User: The target is the bacterial ribonuclease VapC: MIVVDTNTIAYLYLNSEKSAQAERLLQHEPHWLAPTLWKSEFRNVLALYLRKNLLTLDDALRIVRQAEALLQQNEYEVSSVQVLQLVAASDCSAYDCEFVALAKLRHIPLITADRKVLQAFPGIARSIEDFLG
The starting nanobody, numbered sequentially like the target, is: EVQLVESGGRLVRTGGSLRLSCAASGLTSSGAIMSWFRQAPGKEREVVADILGGGGIAWHADFVKGRFTISRDNAKNTVYLQMNSLKPEDTAVYYCARLEISSFGAETHWGQGTQVTVSS

In silico complex, binder last:
């Protein structure tokens, strides 16, 4: 089991240079966890595509349905205390620290491409490449 | 160029079963959403089921839930629709579709369709 950040989920649906890595990650470790915040962040990603007319509403609804099915029963709330402790110990945002907090609580890695998070939490966060070996 | 070829549509009796196949070629990524749609005469196309290409996560419309199952064979780049407990209302042309989204926008590729007819 691993915690993934919202961008790693987005790589599965919004084609980018990291999409192949995310697909290999899912094949290698199919049990992905995330804080419930991921839904709000993912909606905001899709909103940017909608405003640029890069995506129809119907397509966005299909994408969000697929992403929510992927994380079904693997979404968790995190403690404000744990999040703010991590914020206080780093330069990372409260949003990023939600993902770190969940990974720490569950004693599993956070998989992310975010260099700031990787640098701030090297005992918890790992890159996709590092995790796949 | 992406090409989608459906097969397996035929005449079946009410209560029967059928499996549709969609072979994909010309793919540049495995992350796209693959779907089955259907269109009955005089009606709009409606989505039946979706599957994420890379991970095999399936979704089914309520009107087929428990009867139809979408699945994928990634090695063959083929998506299936197992159709059980068929009803006359399931009579339609069934289309395979692939949705790809990039920084240039969304693009949907369609197959030519396969006819399913369910007789009483």

Expert: Every structure and binding outcome here is a computational prediction, and none comes from an assay.

User: Does the binder with G55A and G105S retain, exceed or fall short of the starting design's binding?

Expert: It is predicted to fall far short. Binder Gly55 in CDR2 grazes target Leu26, and Gly105 in CDR3 grazes target Leu54. The variant has no reliable pose. Either site may need glycine's small size or flexibility. The starting design remains the incumbent.

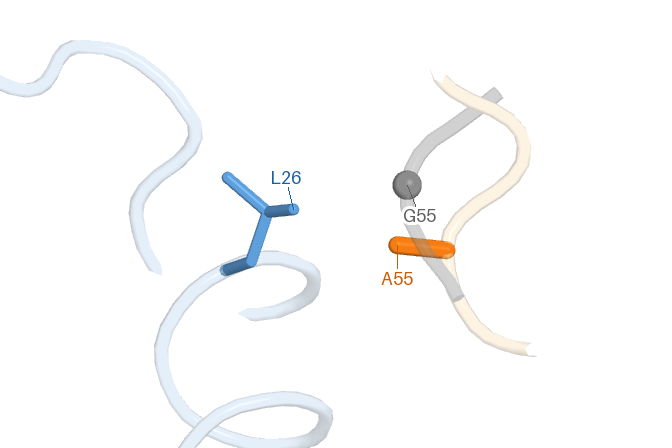
G55A beside target Leu26, with the old side chain gray, the new one orange and target residues blue. Only one of the repeated predictions is pictured each time, with dashes for its possible hydrogen bonds; the text counts only contacts that most of the models share.

User: Does G55S with I57V gain or lose affinity?

Expert: It loses predicted affinity and is dropped. Binder Ile57 rests against target Ala69 and Leu70 and makes a backbone hydrogen bond to Gln66. The variant cannot be placed with confidence, so contacts don't explain the loss, though both designs so far replace binder Gly55.

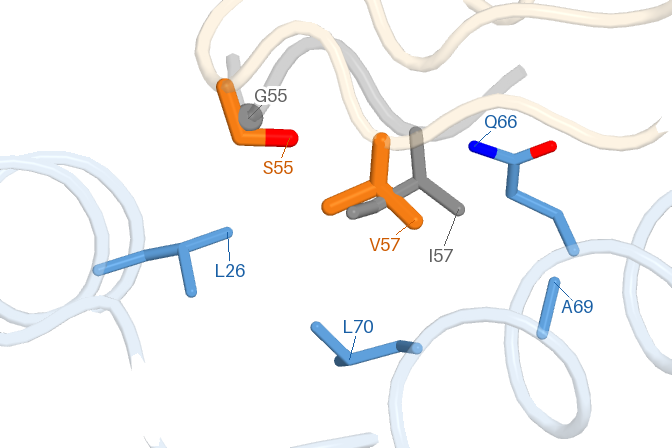
I57V and G55S with target Leu26, Gln66, Ala69 and Leu70.

User: How does a design with W59R and A106W bind?

Expert: More weakly than the incumbent, by prediction. Binder Trp59 lies against target Arg65, while binder Ala106 pairs backbones with target Leu54. No dependable pose emerges, but arginine might repel Arg65, or tryptophan might crowd that pairing.

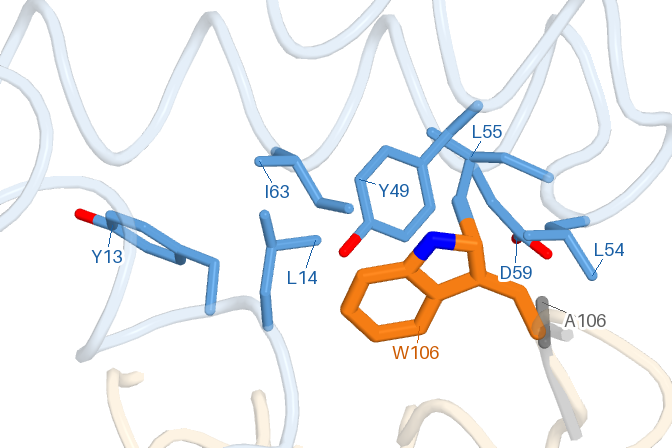
A106W among target Tyr49, Leu54, Leu55, Asp59 and Ile63.

User: Suppose G105H alone is introduced. What happens?

Expert: Binding is expected to weaken greatly. Glycine only skims target Leu54, yet with histidine the binder has no convincing placement. This part of CDR3 may lack room for a ring, or need a bend that glycine allows.

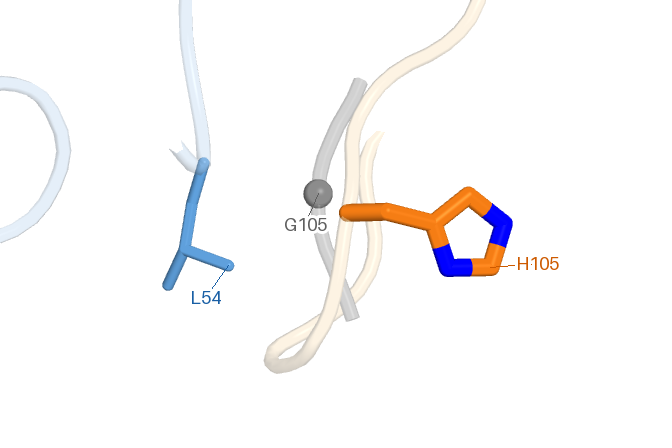
G105H beside target Leu54.

User: Is I57M an improvement over the incumbent?

Expert: No, it is a large predicted step backward, with no trustworthy pose. Methionine is hydrophobic like isoleucine, but longer and more flexible, so the helical patch at target Ala69 and Leu70 may prefer a compact, branched partner.

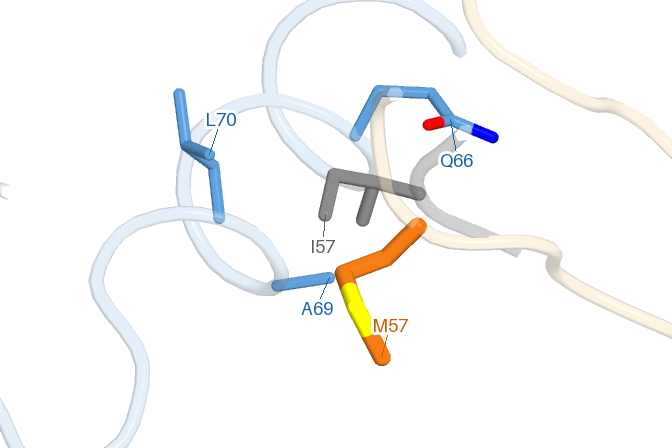
I57M with target Gln66, Ala69 and Leu70.

User: In which direction does I101V shift affinity?

Expert: Upward; predicted affinity rises. In CDR3, valine keeps isoleucine's contacts with target Leu14, Tyr49 and Leu55, and its backbone pairing with Asn15. It gives up target Ile63, which binder Leu99 picks up. Being one carbon smaller may let the loop settle better into this hydrophobic patch. This design becomes the incumbent.

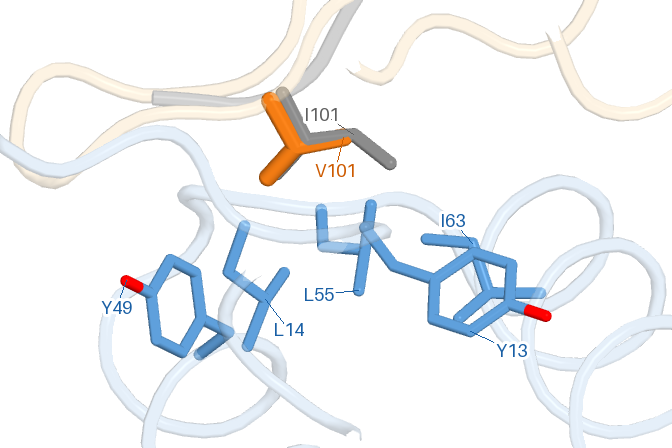
I101V among target Tyr13, Leu14, Tyr49, Leu55 and Ile63.

User: Does adding E100S and S103F retain, exceed or fall short of that binding?

Expert: It is predicted to retain it. Binder Ser100 hydrogen-bonds to target Asn15 as glutamate does, suggesting the charge is dispensable. Binder Phe103 only brushes target Tyr49 and Leu54, as serine does, along with Asn15. Although binder Val101 gains a backbone hydrogen bond to Asn15, the incumbent stays.

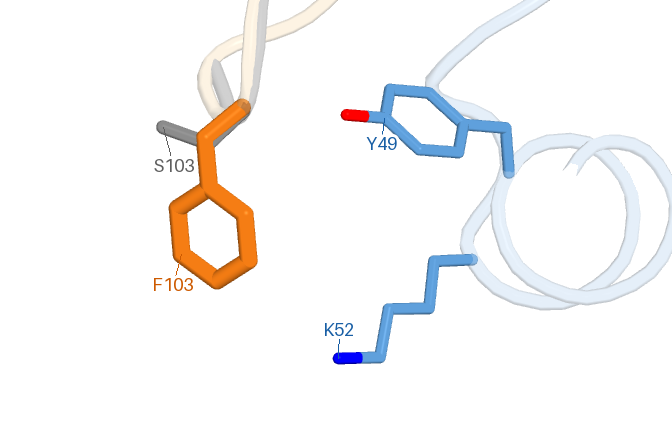
S103F near target Tyr49 and Lys52.

User: Does G53S with I57V gain or lose affinity?

Expert: It gains predicted affinity, and both substitutions carry forward. Binder position 53 stays at the fringe of target Glu23. Valine still covers target Ala69 and Leu70, though this model lacks the backbone bond to Gln66. Elsewhere, binder Gly31 and Val101 gain backbone hydrogen bonds to target Asn15, perhaps through a small reseating. Neither substitution can be credited alone.

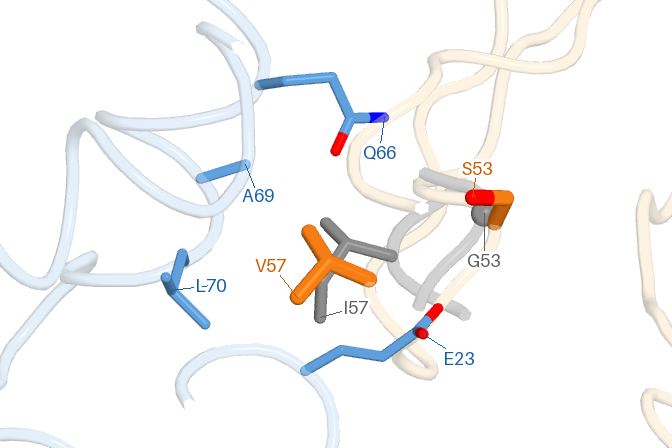
I57V and G53S with target Glu23, Gln66, Ala69 and Leu70.

User: How does a design with V57F and A106W bind?

Expert: Far more weakly than the incumbent, the predictions say, and its pose is uncertain. Large rings may not fit where valine meets target Ala69 and Leu70, or where alanine pairs with the backbone of target Leu54. Either could be responsible.

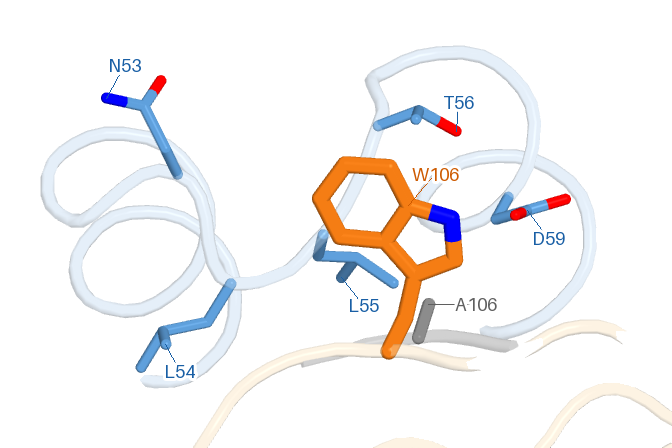
A106W near target Asn53, Leu54, Leu55, Thr56 and Asp59.

User: Suppose S30T and S53A are introduced. What happens?

Expert: Little change in binding is expected, so neither is kept. In CDR1, Ser30 makes backbone-involving hydrogen bonds with target Asn15 and Ala20; threonine, also small and polar, bonds to Asn15 only. Binder position 53 hardly reaches target Glu23 either way, suggesting its hydroxyl matters little.

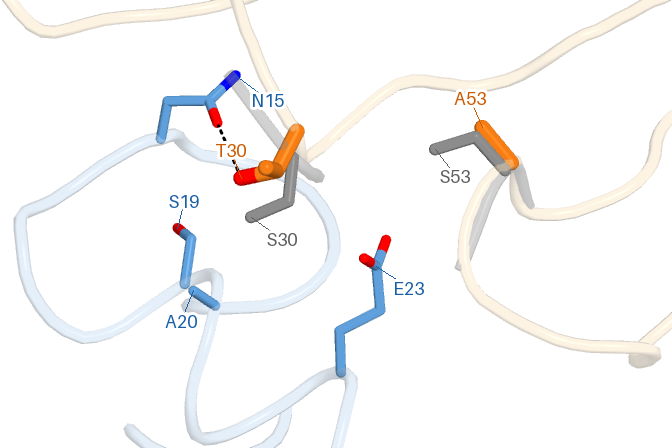
S30T and S53A with target Asn15, Ser19, Ala20 and Glu23.

User: Is A58T with L99H an improvement?

Expert: Yes, a predicted improvement, and the new incumbent. Binder Leu99 presses against target Asp59 and Ile63, whereas histidine lies against target Arg62 and hydrogen-bonds to it. A polar ring may suit that charged stretch of helix. Binder Thr58 adds only a light touch on target Ala69 to alanine's on Gln66, but its share cannot be separated. Binder Ile33, Val101 and Ala106 gain packing with target Arg62, Ile63 and Leu55 respectively, while binder Phe37 leaves Arg62 and Gly31 loses its bond to target Asn15.

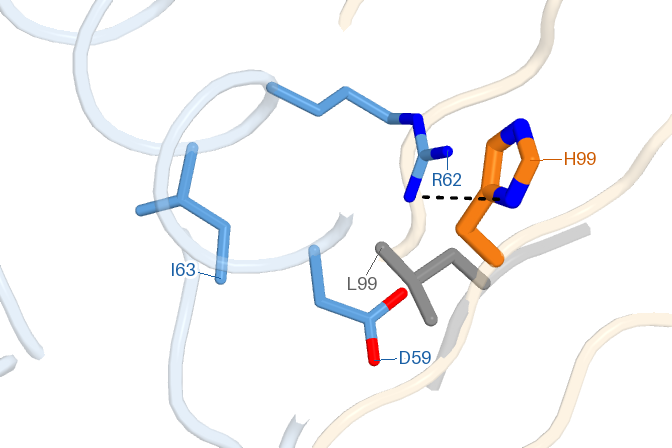
L99H with target Asp59, Arg62 and Ile63.

User: In which direction do W59T and S102E shift affinity?

Expert: Neither; predicted affinity is about unchanged, and the incumbent stands. Threonine meets target Arg65 as tryptophan does. Glutamate turns serine's faint contact with target Asn15 into packing and a hydrogen bond. Binder Asp50 gains packing with target Arg62 but loses its bond to Gln66, and binder Val101 leaves target Ile63, so the changes may cancel.

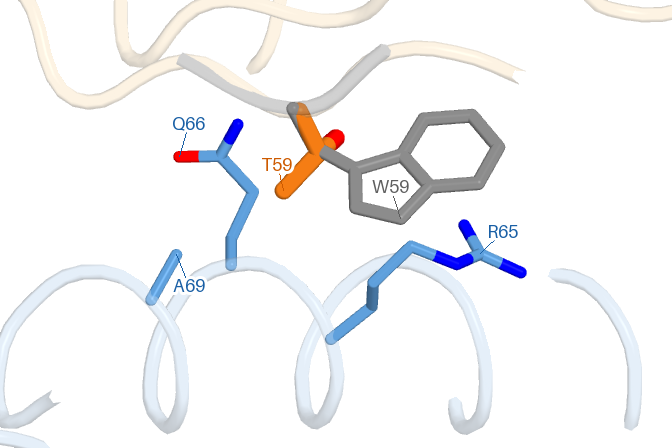
W59T with target Arg65, Gln66 and Ala69.

User: Does G31A with H99W retain, exceed or fall short of the incumbent's binding?

Expert: It is predicted to fall short. Alanine engages target Tyr13 and Asn15 more closely than glycine, and tryptophan spans target Asp59, Arg62 and Ile63 without histidine's hydrogen bond. Binder Ser35 and Asp50 gain polar links to Arg62, but Asp50 loses its bond to target Gln66, and binder Ile33 and Val101 both lose Ile63. The added bulk may displace more useful contacts.

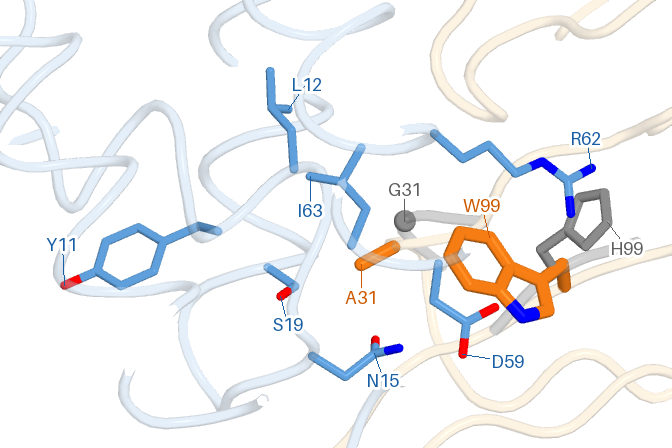
G31A and H99W with target Leu12, Asn15, Asp59, Arg62 and Ile63.

User: Does I33A with S35R gain or lose affinity?

Expert: It loses a great deal of predicted affinity, leaving no credible pose. Binder Ile33 in CDR1 bridges target Tyr13, Arg62, Ile63 and Gln66, which alanine is probably too short to do. Binder Ser35 just reaches Arg62, where an arginine could bring crowding and repulsion. Either or both may matter.

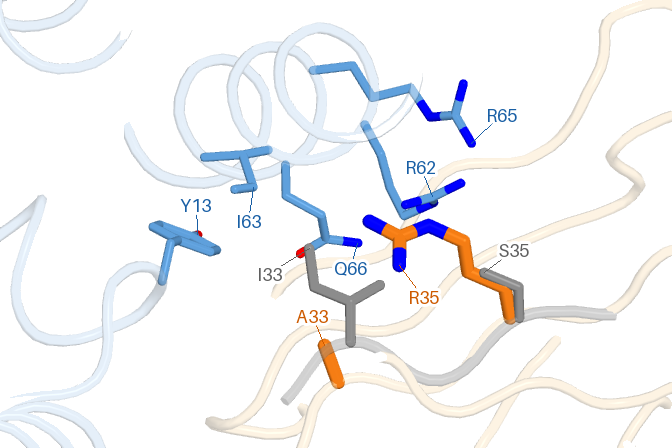
I33A and S35R laid onto the incumbent's pose, with target Tyr13, Arg62, Ile63, Arg65 and Gln66.

User: How does the A106L design bind?

Expert: More weakly than the incumbent, as modelled. Leucine keeps the backbone bond to target Leu54 but trades alanine's contact with Leu55 for Thr56 and Asp59. Binder Val57 loses target Ala69, and binder Val101 loses target Ile63. New polar links from binder Asp50 and His99 apparently don't compensate, suggesting that a larger residue here disturbs the wider fit.

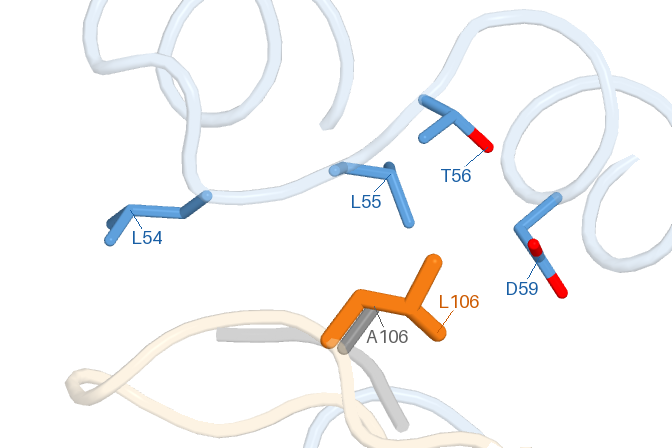
A106L with target Leu54, Leu55, Thr56 and Asp59.

User: Suppose G31R is introduced. What happens?

Expert: Predicted binding hardly changes, so it is not kept. Where glycine makes only glancing contacts, arginine hydrogen-bonds to target Asn15 and leans on Ser19, while binder Ala106 loses target Leu55. The site seems to accept a long side chain without rewarding it.

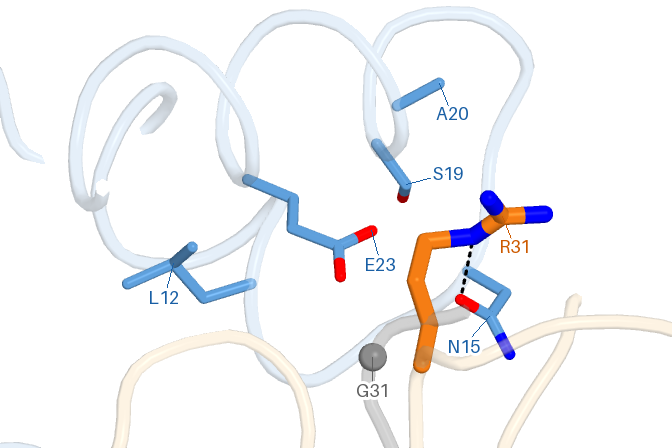
G31R with target Leu12, Asn15, Ser19, Ala20 and Glu23.

User: Which design is best overall?

Expert: The incumbent carrying G53S, I57V, A58T, L99H and I101V is predicted to bind far better than the start, with moderate confidence in its interface. Its sequence is: EVQLVESGGRLVRTGGSLRLSCAASGLTSSGAIMSWFRQAPGKEREVVADILSGGGVTWHADFVKGRFTISRDNAKNTVYLQMNSLKPEDTAVYYCARHEVSSFGAETHWGQGTQVTVSS

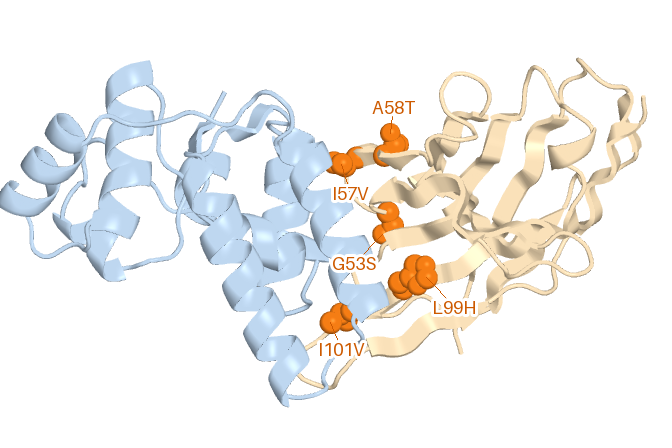
The final complex, with the target pale blue, the binder pale orange and side chains that differ from the start as orange spheres.

User: What does this target want from a binder?

Expert: The predictions favor compact hydrophobic side chains on its nonpolar patches: binder Val101 against target Leu14, Tyr49, Leu55 and Ile63; binder Val57 against target Ala69 and Leu70; and binder Ile33 and Leu52 around target Tyr13. Backbone pairing ties binder Val101 and a small Ala106 to target Asn15 and Leu54.

Along the charged helix, the favored design has polar partners: binder His99 for target Arg62, and binder Asp50 for target Arg65 and Gln66.

Binder positions 30, 31, 53, 100, 102 and 103 appear tolerant, as does 59 toward threonine. The predictions argue against methionine at 57, histidine at 105 and bulk at 106. On the weaker evidence of paired substitutions, they also favor keeping Gly55 and Ile33, and avoiding phenylalanine at 57, tryptophan at 99 and arginine opposite the target's own arginines.